Designing a minibinder for a bacterial DnaT-like ssDNA-binding protein

Target sequence: MPLIVETGQGIPNADSYVSLEDGRALAAKYGLELPEDDTAAEAALRNDAVYVGLFESQMCGRRVSANQALAFPRTGIDLHGFPQPSNVIPSLVIQAQVMA

Starting binder sequence: ESLFQRYARRRLRREGGASSLSEDEFRRLLREAIEEARRERDEERLTRRLYRAFRRVGGAGARLNVAAVLLAKAANMDEETVIRRLEEAHAAA

In silico complex, binder last:
Amino acid sequence: MPLIVETGQGIPNADSYVSLEDGRALAAKYGLELPEDDTAAEAALRNDAVYVGLFESQMCGRRVSANQALAFPRTGIDLHGFPQPSNVIPSLVIQAQVMA
Amino acid sequence: ESLFQRYARRRLRREGGASSLSEDEFRRLLREAIEEARRERDEERLTRRLYRAFRRVGGAGARLNVAAVLLAKAANMDEETVIRRLEEAHAAA
Repeated sequence: MPLIVETGQGIPNADSYVSLEDGRALAAKYGLELPEDDTAAEAALRNDAVYVGLFESQMCGRRVSANQALAFPRTGIDLHGFPQPSNVIPSLVIQAQVMA
Repeated sequence: ESLFQRYARRRLRREGGASSLSEDEFRRLLREAIEEARRERDEERLTRRLYRAFRRVGGAGARLNVAAVLLAKAANMDEETVIRRLEEAHAAA
């Protein structure tokens, strides 16, 4: 079953911040490898997205939509006094998922 | 046991190995990593430096620690609460 990627819209059934293809490319950048089998790699990415979500109670701001499946996108995050956009997934979140 | 502790314990047990750091040294390393992440603007350089640092000190969970520090930066998470969650995960392992 293919990943349902959250890109900043607040998708109710998203299960990843990154596609399988982009996840493999990003992992390779850091010398990491996802499982060779696509189904196994998708499961690993879903698990990694779950890990990201386990920190949600500690995150600033709130989900953009009550019905979205994942902790991001969020509104109400300020970094050094600058409001962060609420319609994108920060690249650091994608990196965190892949590194997990 | 929280969902976080169960997930982290399973992952850390699979990776094996205990860190050579005392609890205080681990807390200090995490605090320094989070503070460094706040100053660094190059996301790729940050990720590489964090991964290298956590791998060097040994112990399981280097990747999980990196991910937590990156999230702390991205979501402006409170430093002390991130450290406490990771300490709980390593203690359960």

The site on this DnaT-like protein is mostly helical. It includes the nonpolar target residues Y30, Y51, V52, L54, F55, L92, A96 and M99, the charged K29 and D48, and loop residues such as C60, L79 and H80. The 93-residue binder lays its fourth helix across the site, with further contacts from helices 1, 3 and 5. All structures and outcomes here are model predictions, and none is an experimental result. Each trial is compared with the baseline, the best design so far, and every edit names a binder residue.

What does Y7L do? Binder Y7, in helix 1, packs against target Y51 and L54 and hydrogen bonds to the backbone of target N47. The predicted effect is negative. Leucine only grazes target V50 and L54, the hydrogen bond is gone, and binder R11 and L64 lose touch with target A100. A shorter, branched side chain probably cannot cover this surface as a flat ring does.

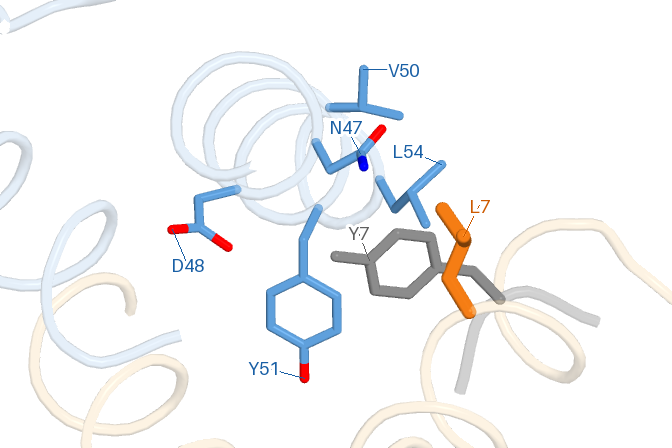
Y7L near target N47, V50, Y51 and L54, with the old side chain gray, the new one orange and target residues blue. Throughout, dashed lines are the polar contacts of just the one model drawn; a bond that most other predictions lack is treated as absent in the text.

How does R11I fare? Binder R11, also in helix 1, forms a salt bridge with target D48 and a hydrogen bond to the backbone of target A100. The variant comes out behind in the prediction. Isoleucine rests on target Y51, and binder R14 takes over both polar interactions, but binder Y7 loses its hydrogen bond and its contact with target Y51. The substitute arginine apparently does not make up for the disturbed packing.

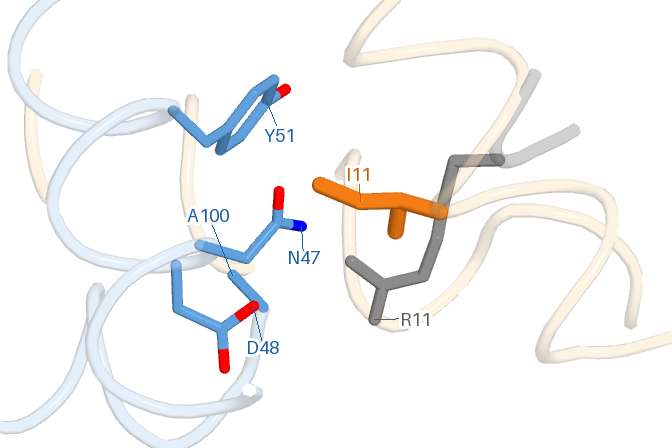
R11I beside target D48, Y51 and A100.

What happens with V66D+N76E? Binder V66, in helix 4, touches target M99, while N76, in the following loop, lies against target C60 and L79 and hydrogen bonds to the backbone of D78. Predicted binding is far weaker, and no reliable bound arrangement emerges. A carboxylate against methionine could be costly, as could another near the acidic target D78, but the trial cannot separate the two.

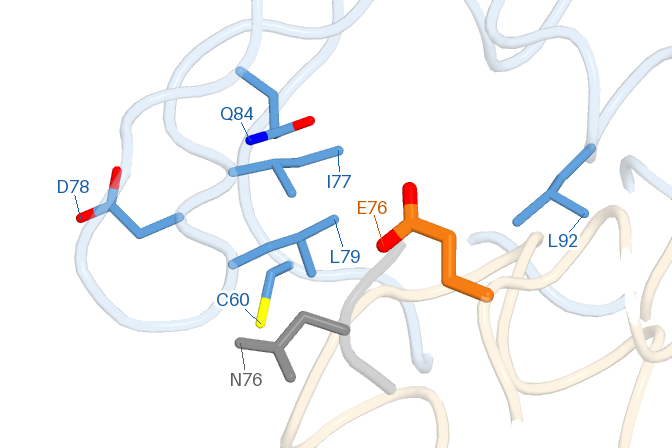
N76E, overlaid on the earlier design's pose, with target C60, D78 and L79.

Does A74S matter? Binder A74, in helix 4, sits against target L92. The edit is predicted to destabilize the complex severely, leaving its geometry uncertain. There are no dependable contacts to explain so large an effect, though a hydroxyl may be unwelcome in nonpolar surroundings, and serine favors a helix less than alanine does.

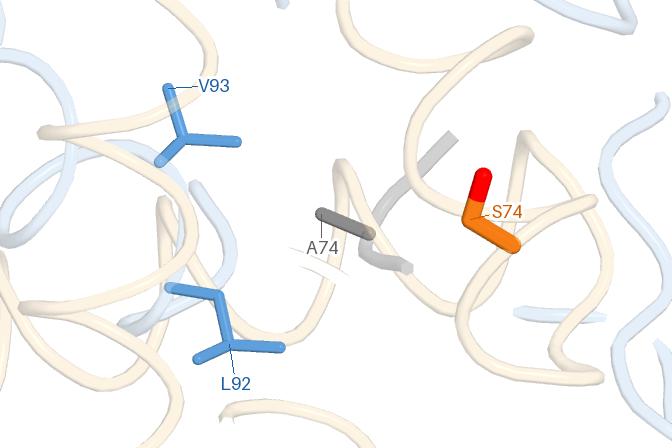
A74S, superimposed on the earlier design's pose, with target L92 and V93.

What comes of T47L+R85F? Binder T47, in helix 3, packs on target Y30 and M99 and hydrogen bonds to Q95. Binder R85, in helix 5, hydrogen bonds to the backbone of target L54. The predicted effect is strongly negative. Leucine keeps the threonine's packing and phenylalanine meets target F55 and Q58, but neither side chain can hydrogen bond. Binder R11, R48 and R63 also lose bonds to the target backbone. The lost polar contacts may outweigh the new packing, although neither edit can be singled out.

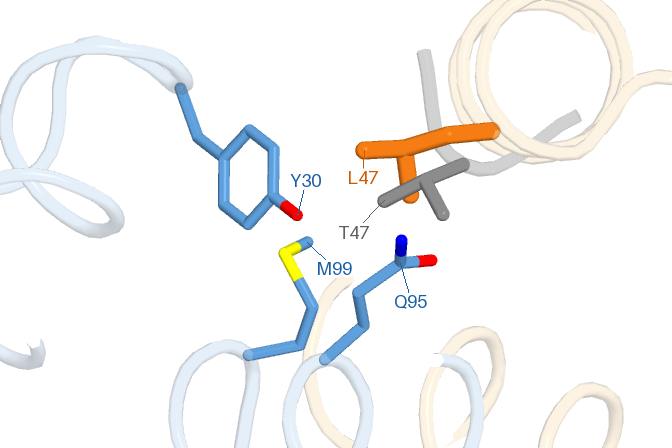
T47L among target Y30, Q95 and M99.

How about R11F+Y51E? Binder R11 pairs with target D48, and the binder's own Y51, in helix 3, covers target L32 and M99. This pair comes out far behind in the prediction. Phenylalanine lies on target N47 and Y51 with no salt bridge, while glutamate retains M99 but not L32. Binder Y7 and R63 each lose a hydrogen bond too. Removing a charge beside an aspartate and adding one to a nonpolar patch could both contribute.

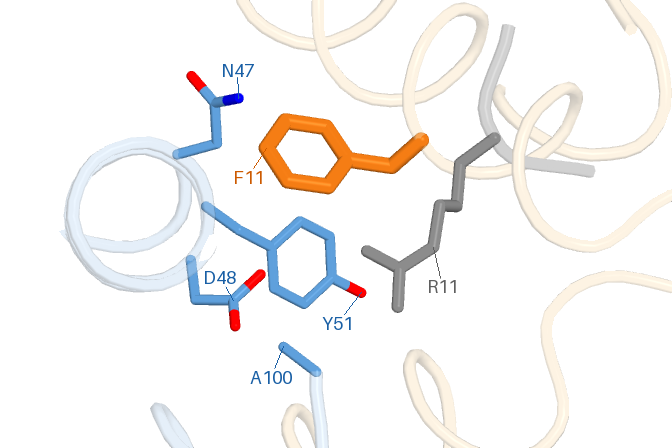
R11F with target N47, D48 and Y51.

What is the effect of L3F+Y7M? Both binder residues touch target L54 from helix 1, and Y7 also reaches target N47 and Y51. Predicted binding is much weaker. Phenylalanine at position 3 finds no new partner, and methionine keeps only target L54. As with Y7L, losing the ring at position 7 is a plausible cause, but L3F may share the responsibility.

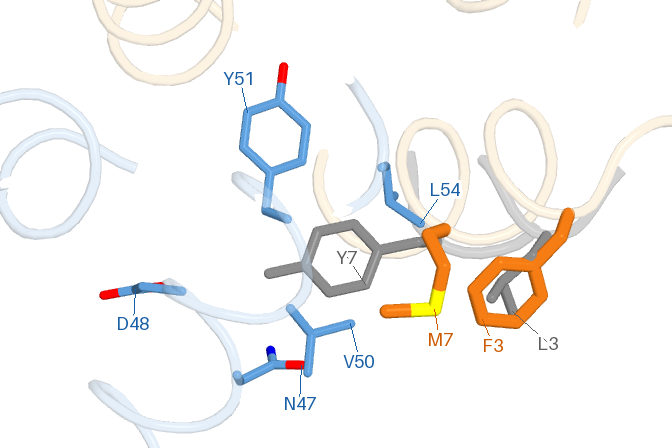
L3F+Y7M alongside target N47, Y51 and L54.

Where does L71R+R85Q lead? Binder L71, in helix 4, nestles among target V52, F55, V93 and A96, and binder R85 bonds to the backbone of target L54. The edits are predicted to destabilize the complex greatly, and the binder cannot be placed with confidence. Burying a charge in the leucine's hydrophobic pocket is the likelier problem, though it is not tested apart from R85Q.

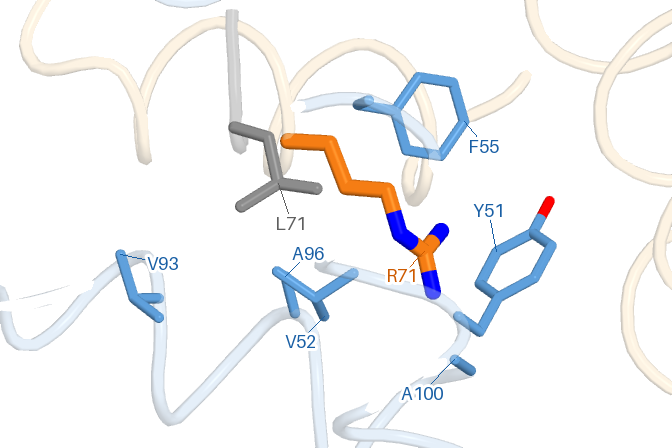
L71R amid target V52, F55, V93 and A96.

What does A74M bring? Binder A74 touches only target L92. Predicted binding is stronger, and A74M joins the baseline. Methionine keeps that contact and extends to target F72, L79 and P90. Binder R41 now meets target H80 and binder K73 meets target L79, while binder N76 lets go of target D78 and L79, and binder L71 of target V93. The long, flexible side chain seems to fill a hydrophobic recess that alanine leaves open, which also fits the result with small, polar serine.

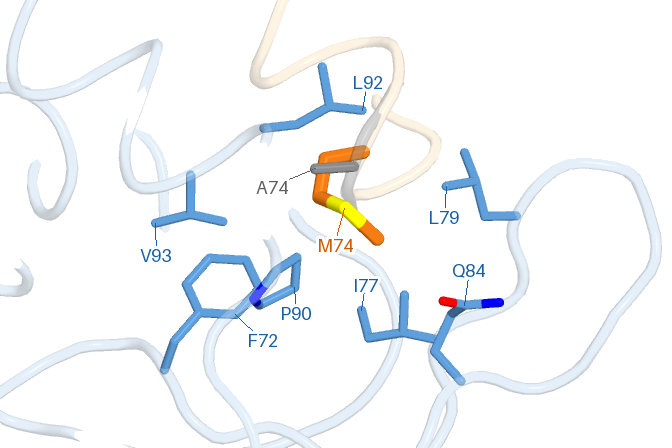
A74M with target F72, L79, P90 and L92.

How does Y7F+G59E compare? In this baseline, binder Y7 packs on target N47, V50, Y51 and L54 and still bonds to the N47 backbone. Binder G59, in helix 4, has no consistent target partner. The predicted effect is positive, so both edits are carried forward. Phenylalanine preserves the packing without the hydrogen bond, suggesting that the ring matters more than the hydroxyl. Glutamate merely brushes target L32, but replacing glycine may steady the helix. Either edit could account for the gain.

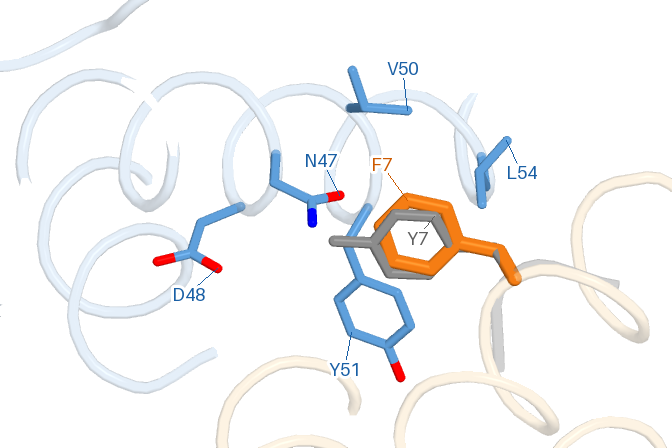
Y7F against target N47, V50, Y51 and L54.

What follows from L71W+K73R? Binder L71 now contacts target V52, F55 and A96, while binder K73, in the same helix, lies along target L79 and L92 and hydrogen bonds to H80. The variant falls far behind in the prediction, with no trustworthy docking geometry. Tryptophan may be too bulky for the pocket, although the arginine's broader tip could also interfere.

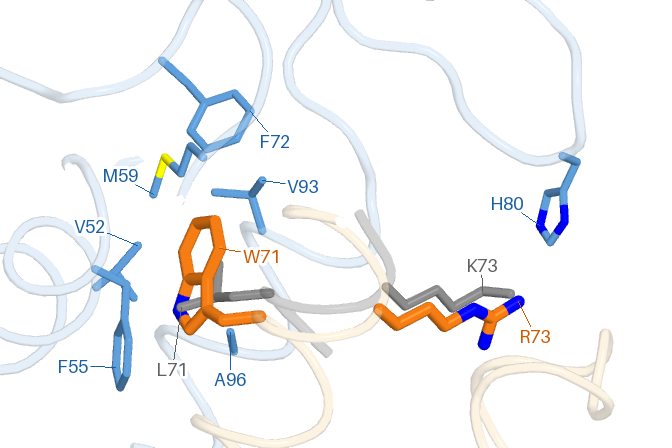
L71W+K73R with target V52, F55, H80 and A96.

And what of L71N alone? Binder L71 occupies the same pocket between target V52, F55 and A96. The predicted effect is sharply negative, and again the binding mode is unresolved. Asparagine is close to leucine in size, so its polar amide is the probable difficulty. Together with the arginine and tryptophan variants, this suggests a pocket that needs a nonpolar side chain of moderate size.

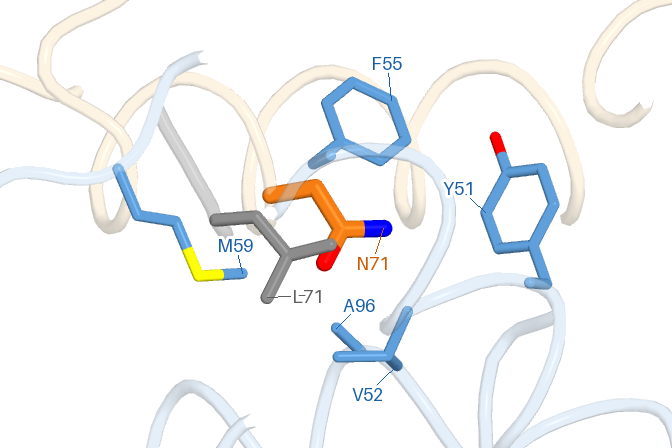
L71N among target V52, F55 and A96.

How does E43D+A72F turn out? Binder E43, in helix 3, hydrogen bonds to target S91 and Q95 and packs on L92. Binder A72, in helix 4, makes no lasting target contact. The pair is predicted to stabilize the complex and enters the baseline. The shorter aspartate keeps target S91 and L92 but gives up Q95, and the phenylalanine has no steady target partner. Elsewhere, binder R63 gains packing on target L32, and binder R85 on target Q58. These contacts do not clearly explain the gain or assign it to one edit.

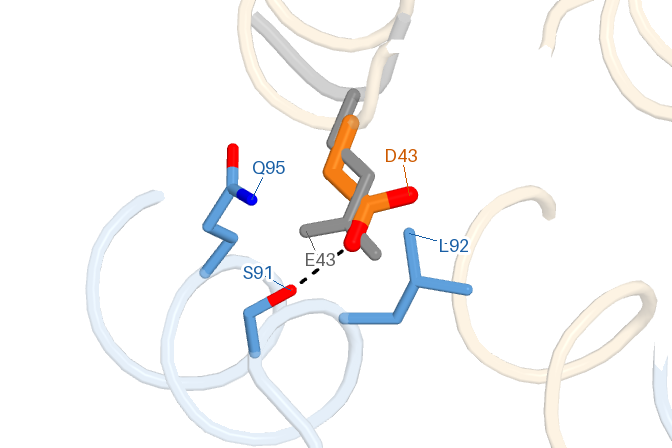
E43D next to target S91, L92 and Q95.

What changes with R41T+R85M? Binder R41, in a loop, packs on and hydrogen bonds to target H80. Binder R85 bonds to the backbone of target L54 and to Q58, which it also packs against. Predicted binding is about the same, and the baseline stays. Threonine scarcely reaches target H80, binder K73 loses its bond to that histidine, and methionine settles on target F55. These polar contacts may contribute little, or the new packing may offset their loss.

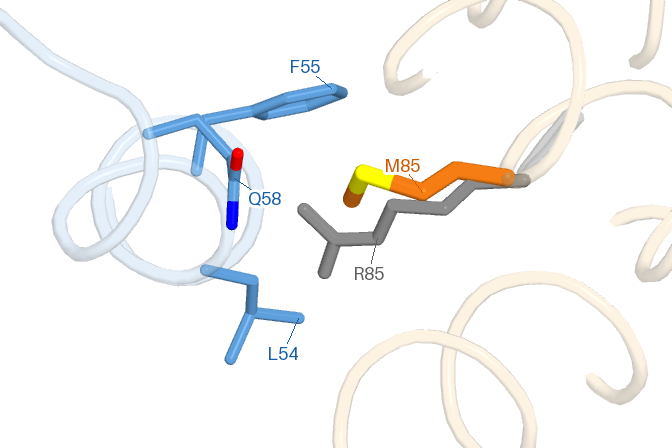
R85M near target L54, F55 and Q58.

What is the result of T47R+K73W? Binder T47 fits against target Y30 and M99 while bonding to Q95, and binder K73 contacts target L79, H80 and L92. Predicted binding is far weaker, with no well-defined complex. Both replacements are larger and could crowd the interface, but their separate effects are unknown.

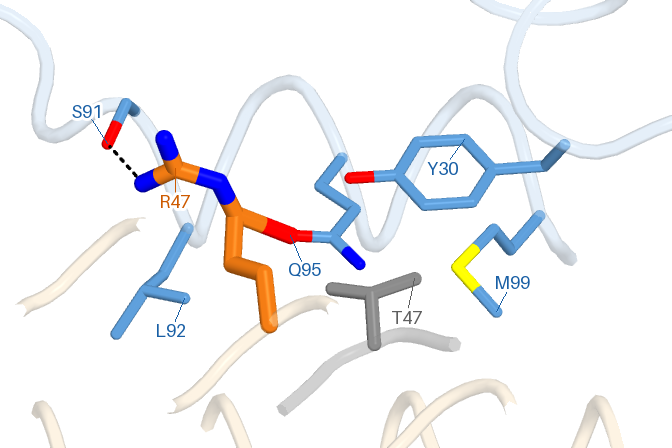
T47R with target Y30, Q95 and M99.

Does L86Y make a difference? Binder L86, in helix 5, only skims target Y51. The edit is predicted to destabilize the complex markedly. Tyrosine makes no consistent target contact. Binder L71, F72 and M74 gain packing on target Y51, F55 and V93, respectively, but binder F7 loses target V50, and binder A75 and N76 both lose target C60, including a backbone hydrogen bond. The larger ring may rearrange the binder's helices and shift the interface indirectly.

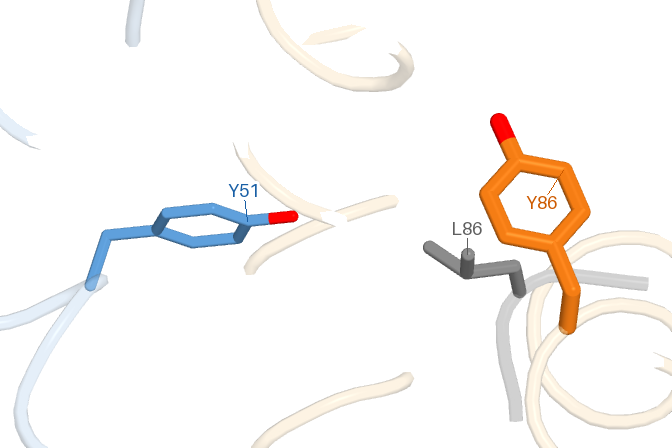
L86Y and target Y51.

The best design overall carries Y7F+E43D+G59E+A72F+A74M. It comes out far ahead of the starting design in the prediction, and its interface is modelled with confidence.

Final binder sequence: ESLFQRFARRRLRREGGASSLSEDEFRRLLREAIEEARRERDDERLTRRLYRAFRRVGEAGARLNVAAVLLFKMANMDEETVIRRLEEAHAAA

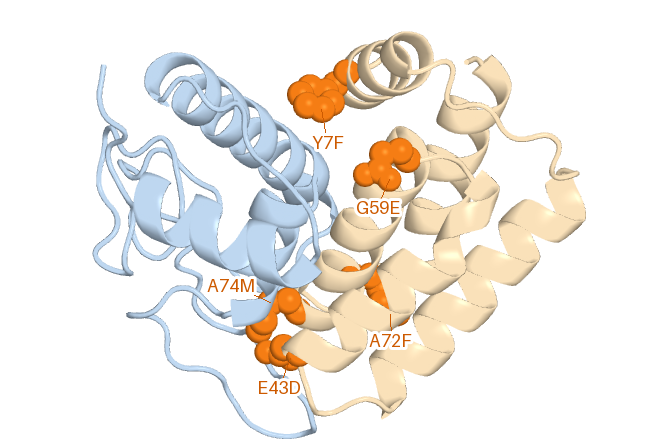
The whole final complex, with the target pale blue, the binder pale orange and side chains that differ from the start shown as orange spheres.

What, then, does this target want from a binder? The predictions favor a well-fitted hydrophobic face on helix 4, with leucine at binder position 71 against target V52, F55 and A96, and methionine at 74 reaching target F72, L79, P90 and L92. On helix 1 they favor an aromatic ring at 7, over target Y51 and L54, and arginine at 11, opposite target D48. With less certainty, since these were edited only in pairs, they support keeping binder T47, Y51 and V66 around target M99, along with K73 and N76 by the target's loops. Binder R63 and A75 hydrogen bond to the target backbone but were never varied, while R41 and R85 appear replaceable together.

The predictions argue against polar side chains at binder positions 71 and 74, against giving up the ring at 7, and probably against extra bulk at 47, 71 or 73. They also discourage tyrosine at 86, where a residue that hardly contacts the target still seems to influence how the rest of the binder fits.